The target is a ubiquitin-hydrolase Zn-finger-containing protein from Actinomycetes.

Target sequence: MRPTRRSVMHRLMRPQDLQPQGCEHLLGAPGPEQEPPADGDDPDDLTYCRDCWADGREVWAHLRKCLQCGHVACCDSSPRRHSDAHFKASGHPVMRSVEPGEHWRWCFVDREVG

Starting minibinder: QEYEIDISEEEMKETMKRNGIKPEDATFKLDGIYLDSEGNINVLFQFEEKSGRRQLLRVLIDNGIKSYSIEPI

All structures and binding effects here are computed, so however plausible they look, they are predictions and not measurements.

The first variant, G52V+E71Y, gives a predicted loss of affinity. In the starting binder, G52 on strand 4 only grazes target D76 and R81, while E71 on strand 5 hydrogen-bonds to target H62 and lies against E102 and W104. Both mutations add bulk, but the variant cannot be placed reliably on the target, so the cause is unclear. The starting design remains the parent sequence.

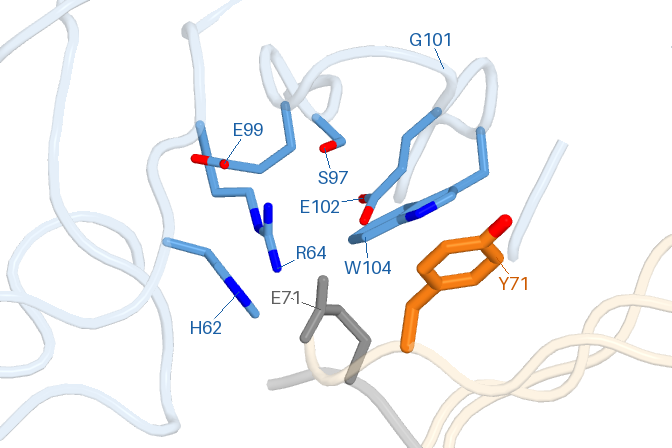
Binder E71Y near target H62, E102 and W104, with the old side chain gray, the new one orange and target residues blue. Here and below, any dashes link polar atoms that lie close in one sampled model; the discussion ignores those that don't recur across predictions.

With Y3R+D6K, predicted affinity is about unchanged, and neither mutation is kept. On binder strand 1, R3 retains the backbone hydrogen bond to target M13, which needs no particular side chain. K6 gives up the aspartate's salt bridge to target R5 and hydrogen bond to S7, suggesting that these are dispensable or offset by new contacts nearby.

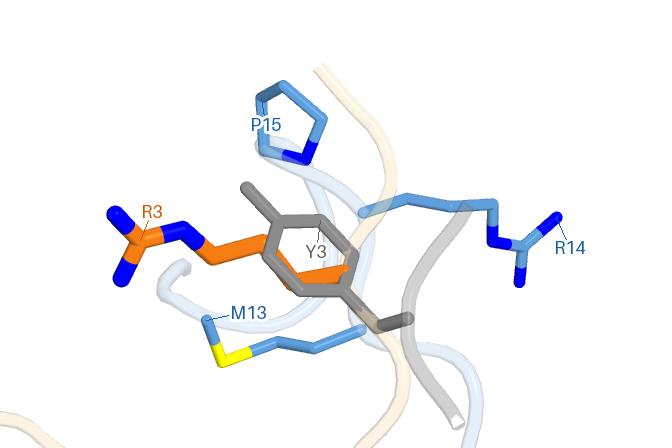
Binder Y3R beside target M13, R14 and P15.

E4H+G52E makes predicted affinity fall sharply. Binder E4 normally hydrogen-bonds to target H10 and rests against L12, and a glutamate at binder position 52 would bring negative charge near target D76. A disturbed hydrogen bond and charge repulsion are both possible, but there is no dependable model of the complex to decide between them.

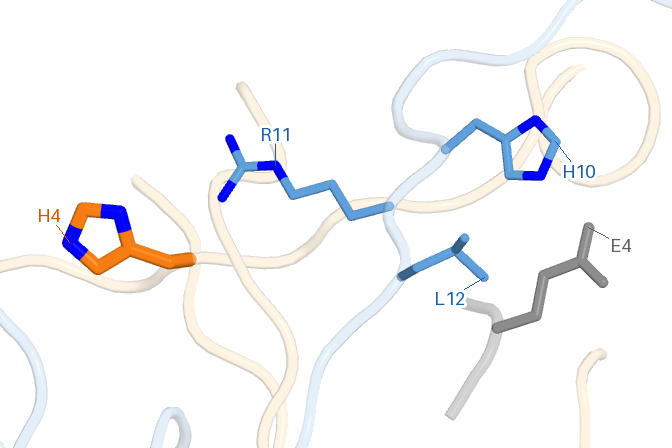
Binder E4H, overlaid on the parent's pose, with target H10, R11 and L12.

For E71N+I73H, the result is a predicted loss. I73, the binder's last residue, makes a backbone hydrogen bond with target D76 and sits against W106. A polar histidine may suit that aromatic surface less well, and the shorter N71 may not reach target H62, though the variant's binding mode is uncertain.

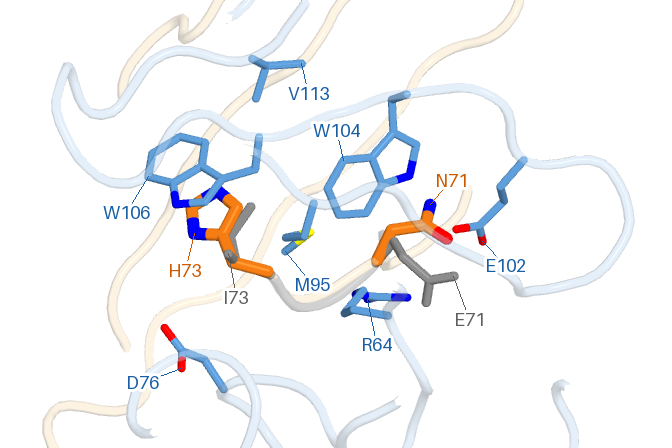
Binder I73H and E71N among target D76, E102, W104 and W106.

E9R+L30P leaves predicted affinity roughly level and is not carried forward. Binder position 9, in the helix, loses its salt bridge to target R6 and forms a backbone hydrogen bond with S7 instead. On strand 2, P30 drops the leucine's contact with target M9. Neither original contact appears essential.

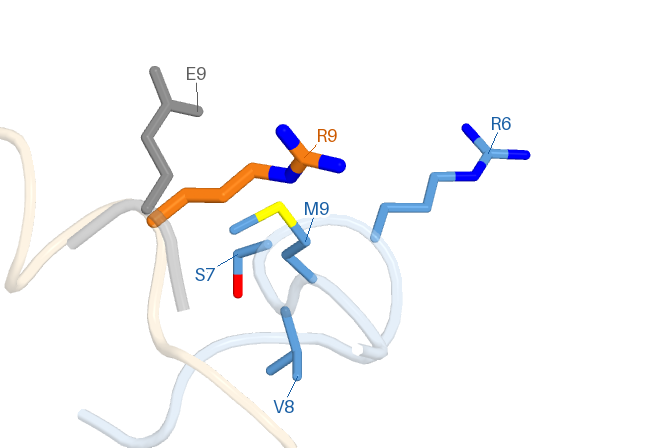
Binder E9R alongside target R6, S7, V8 and M9.

R54D+I73P brings a large predicted loss. Binder R54, on strand 4, forms salt bridges with target D76 and D84, so aspartate could turn attraction into repulsion. Proline also constrains the binder's C-terminus where it meets target D76 and W106. With no reliable bound structure, either could be responsible.

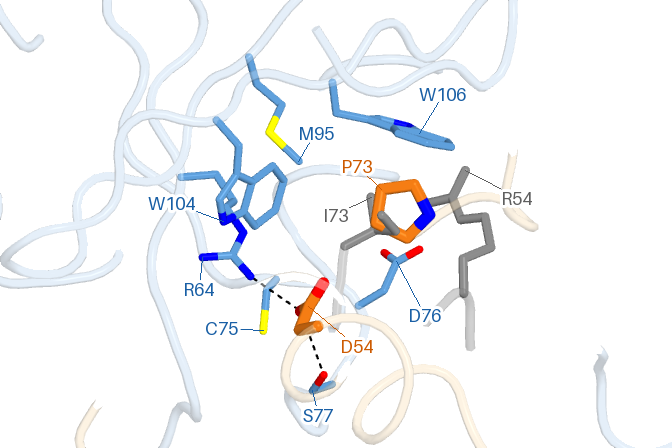
Binder I73P and R54D, with target residues including R64, D76 and W106.

R54F+E71I brings a large predicted gain and becomes the parent sequence. Binder F54 trades the salt bridges for packing against target W106 and R111, removing a positive charge that sat near R111. Binder I71 loses the hydrogen bond to target H62 but still touches E102 and W104, now without putting one acid beside another. Nonpolar packing and relief of repulsion probably help, although the two mutations' shares cannot be separated.

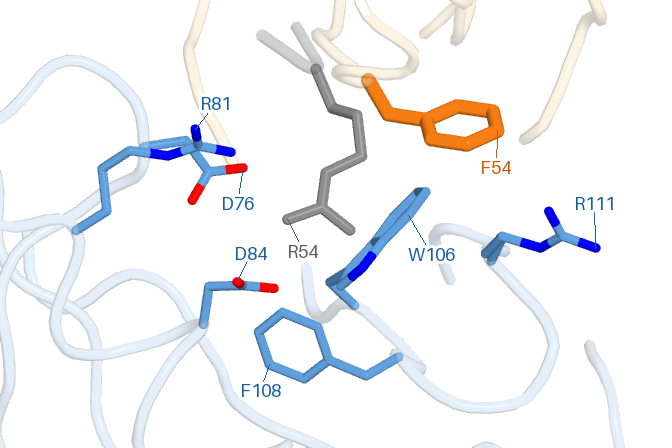
Binder R54F amid target D76, D84, W106, F108 and R111.

Predicted affinity for I5V+Q55Y falls far below that of the new parent sequence. Binder I5 lies against target M9 and M13 and shares a backbone hydrogen bond with R11, whereas V5 holds none of these contacts. Binder position 55 has no lasting contact before or after. Strand 1 seems to loosen, but this pair alone cannot show which mutation does it.

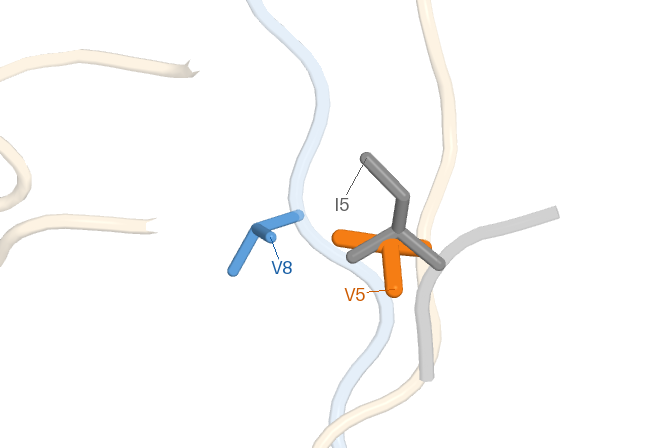
Binder I5V near target V8, with the parent overlaid on the variant's pose.

With E2N+L56K, predicted affinity falls steeply. Binder N2, near the N-terminus, keeps its contact with target L12 and adds R14. On strand 4, L56 covers target W104 and V113, while K56 leaves both for W106. Placing a charge on this hydrophobic patch is the likelier cause.

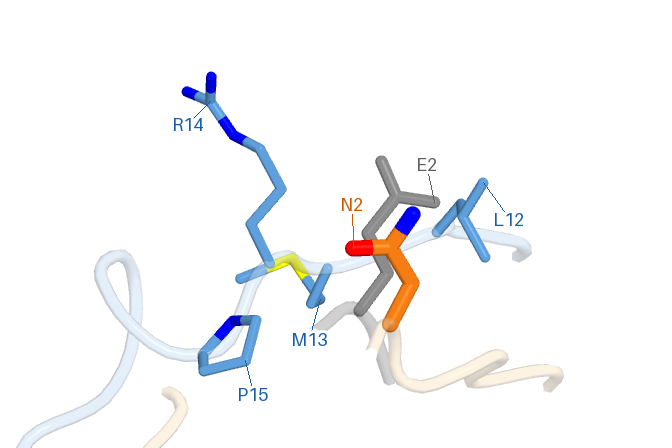
Binder E2N by target L12 and R14, with the parent overlaid on the variant's pose.

R58H+I73P produces a large predicted loss. Binder R58, on strand 4, only brushes target G101, so histidine has little to lose there. Binder P73 keeps the backbone bond to target D76 and the contact with W106, but lacks the isoleucine's packing against D76, M95 and F108. That reduced coverage may explain the result.

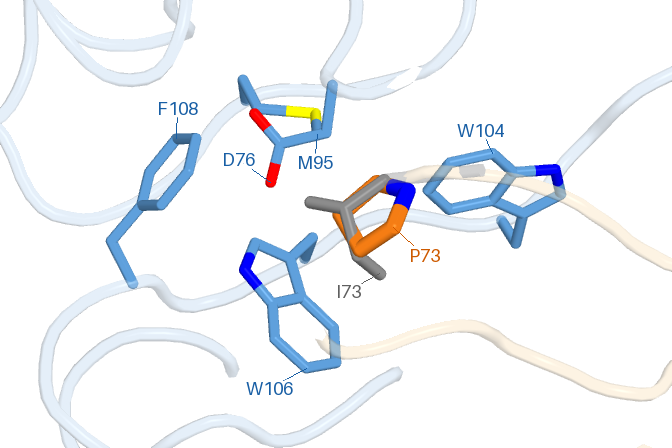
Binder I73P with target D76, M95, W106 and F108.

E9I+Y34W makes no appreciable difference to predicted affinity, so the parent sequence stays. Binder I9 still touches target V8 but lets go of R6. On strand 2, Y34 hydrogen-bonds to the backbone of target H103, whereas W34 leans on target P20, perhaps exchanging one modest contact for another.

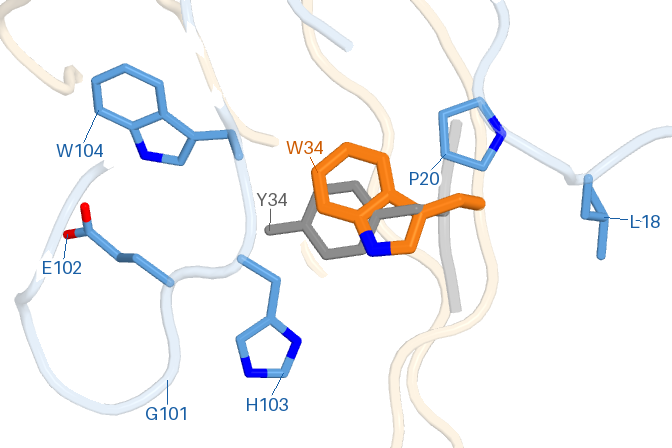
Binder Y34W, with target residues including P20 and H103.

Predicted affinity rises with I7L+L30N, and both mutations join the parent sequence. Binder L7 keeps its backbone pairing and packing with target M9 while releasing S7 and V8. Binder N30 leaves target M9 and just skims E112. Nearby, binder D6 gains a hydrogen bond to target H10. Strand 1 may settle more comfortably, but the contacts offer no clear explanation.

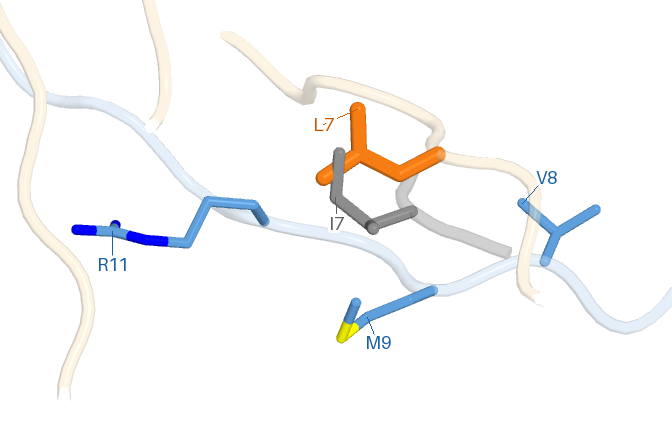
Binder I7L next to target V8, M9 and R11.

Y3R+I73Y causes a large predicted loss. The variant has no trustworthy bound structure, but Y3R was tolerated earlier alongside D6K, keeping its backbone bond to target M13. Suspicion therefore falls on binder Y73, whose ring may be too large for the isoleucine's place against target W106.

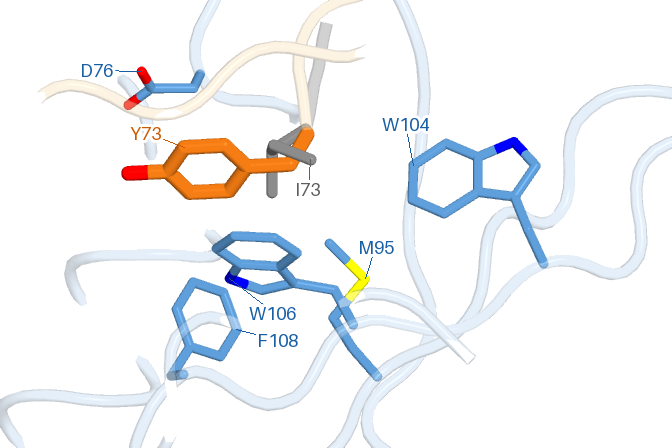
Binder I73Y near target D76, M95, W104, W106 and F108.

For E9P+F45D, predicted affinity falls a long way. Binder F45, on strand 3, rests on target M9, a poor partner for a charged aspartate. Proline removes the backbone NH at binder position 9, which could disturb pairing with target S7. Both explanations are tentative because the variant's placement is uncertain.

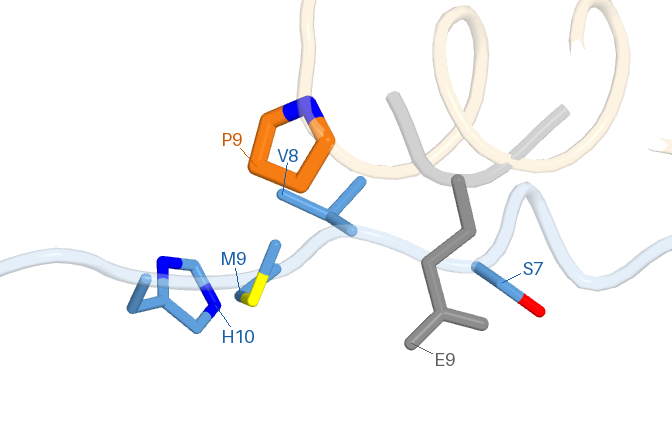
Binder E9P, overlaid on the parent's pose, with target S7 through H10.

Y3T+G32M yields a predicted gain and is adopted as the parent sequence. Binder T3 preserves the tyrosine's backbone bond and packing with target M13. On strand 2, where glycine made no stable contact, M32 reaches target W104, V113 and G114. Filling that space with a flexible nonpolar side chain is the likely benefit, though G32M is not tested alone.

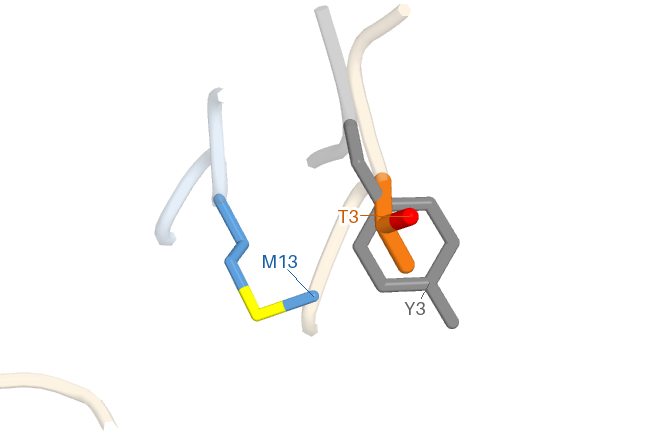
Binder Y3T beside target M13.

With E10K+I41V, predicted affinity holds about steady, and the variant is set aside. Binder K10, in the helix, scarcely reaches target S7, so the charge reversal lies at the edge of the interface. On strand 3, the smaller V41 still meets target M13.

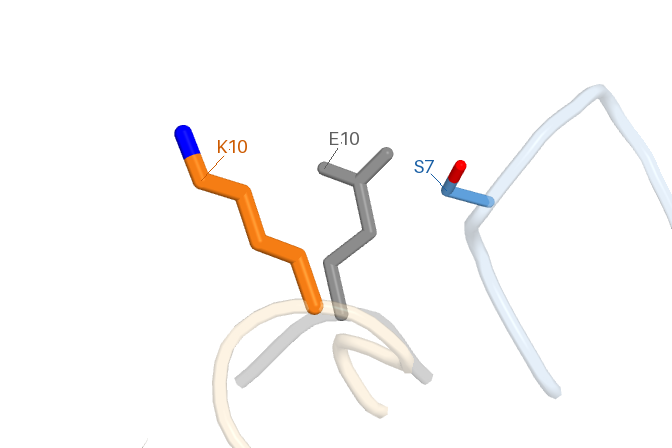
Binder E10K near target S7.

D36P+I73V results in a large predicted loss. Binder D36 touches target G101, and proline there could distort strand 2. Valine shortens the binder's terminal side chain, which faces target W106. The complex is too uncertain to assign the loss to either.

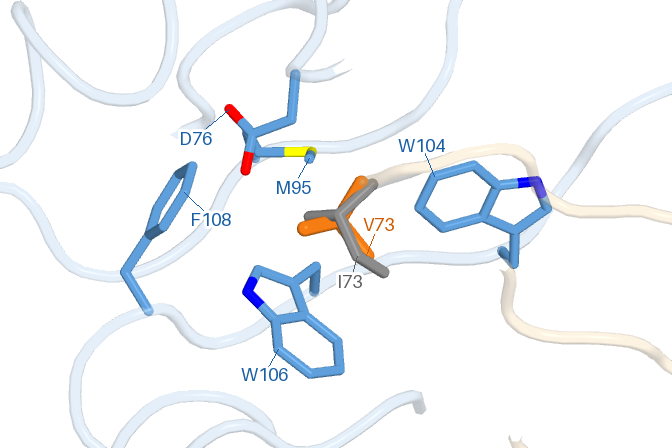
Binder I73V with target D76, M95, W104, W106 and F108.

I5V+R53K has essentially no effect on predicted affinity and is not kept. Binder V5 maintains the backbone bond and packing with target R11, while K53 on strand 4 loses only glancing contacts with target D76 and S77. Valine is evidently acceptable here, so the earlier predicted loss with I5V+Q55Y may reflect Q55Y or the different parent sequence.

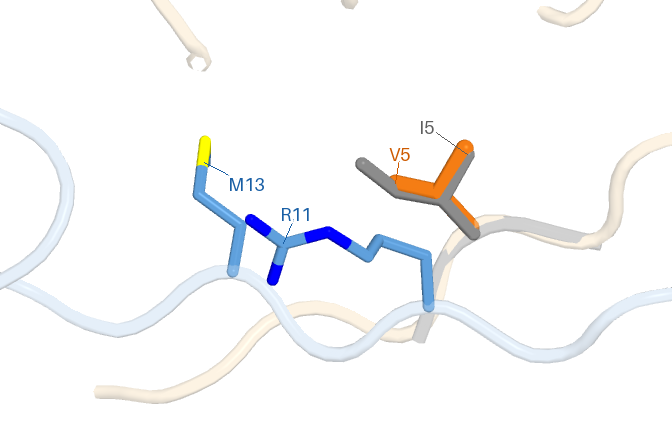
Binder I5V beside target R11 and M13.

I5W+L7M sends predicted affinity sharply down. Binder I5 and L7 pair with the backbones of target R11 and M9, respectively, and pack against them. A bulky tryptophan might disrupt that pairing, but the variant cannot be positioned with confidence, and L7M may contribute.

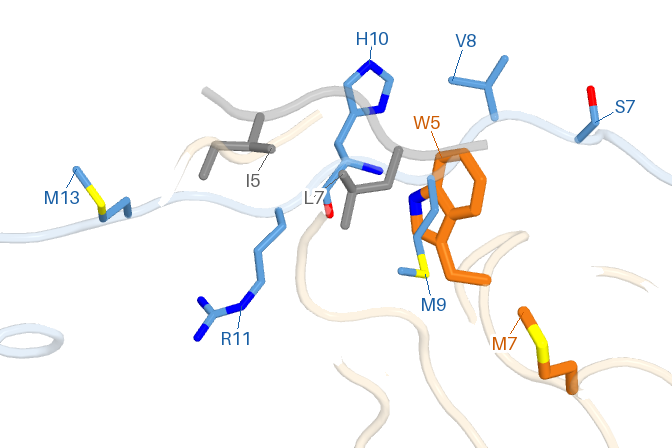
Binder I5W and L7M, overlaid on the parent's pose, with target M9, R11 and M13.

The best design overall carries Y3T+I7L+L30N+G32M+R54F+E71I, with predicted affinity far above that of the start.

Final sequence: QETEIDLSEEEMKETMKRNGIKPEDATFKNDMIYLDSEGNINVLFQFEEKSGRFQLLRVLIDNGIKSYSIIPI

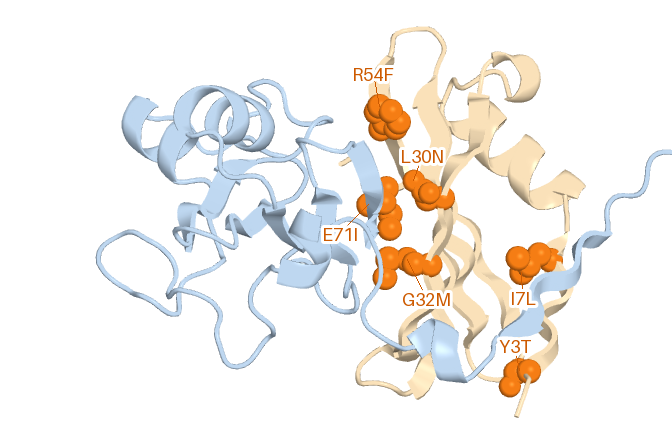
The final complex, with the target pale blue, the binder pale orange and side chains that differ from the start as orange spheres.

The predictions favor a binder that holds two parts of this target. One is the stretch from target S7 to M13, paired through the backbones of binder positions 3, 5, 7 and 9. Positions 3 and 9 accept varied side chains, while medium-sized aliphatic residues suit 5 and 7, and binder F45 adds a hydrophobic contact with target M9.

The other is the surface around target W104, W106 and V113. Here the favored binder residues are nonpolar: methionine at 32, phenylalanine at 54, leucine at 56, and isoleucine at 71 and 73. Hydrogen bonds from binder Y34, Q46 and the backbone of I73 to the target's backbone accompany this packing, whereas the original salt bridges from binder positions 6, 9 and 54 appear expendable.

Because the mutations come in pairs, advice on single positions remains an inference. With that limit, the predictions argue against charge at binder positions 45 and 56, an acid at 54, larger residues in place of G52, a very bulky residue at 5, and replacing I73, since every variant that changes it shows a predicted loss.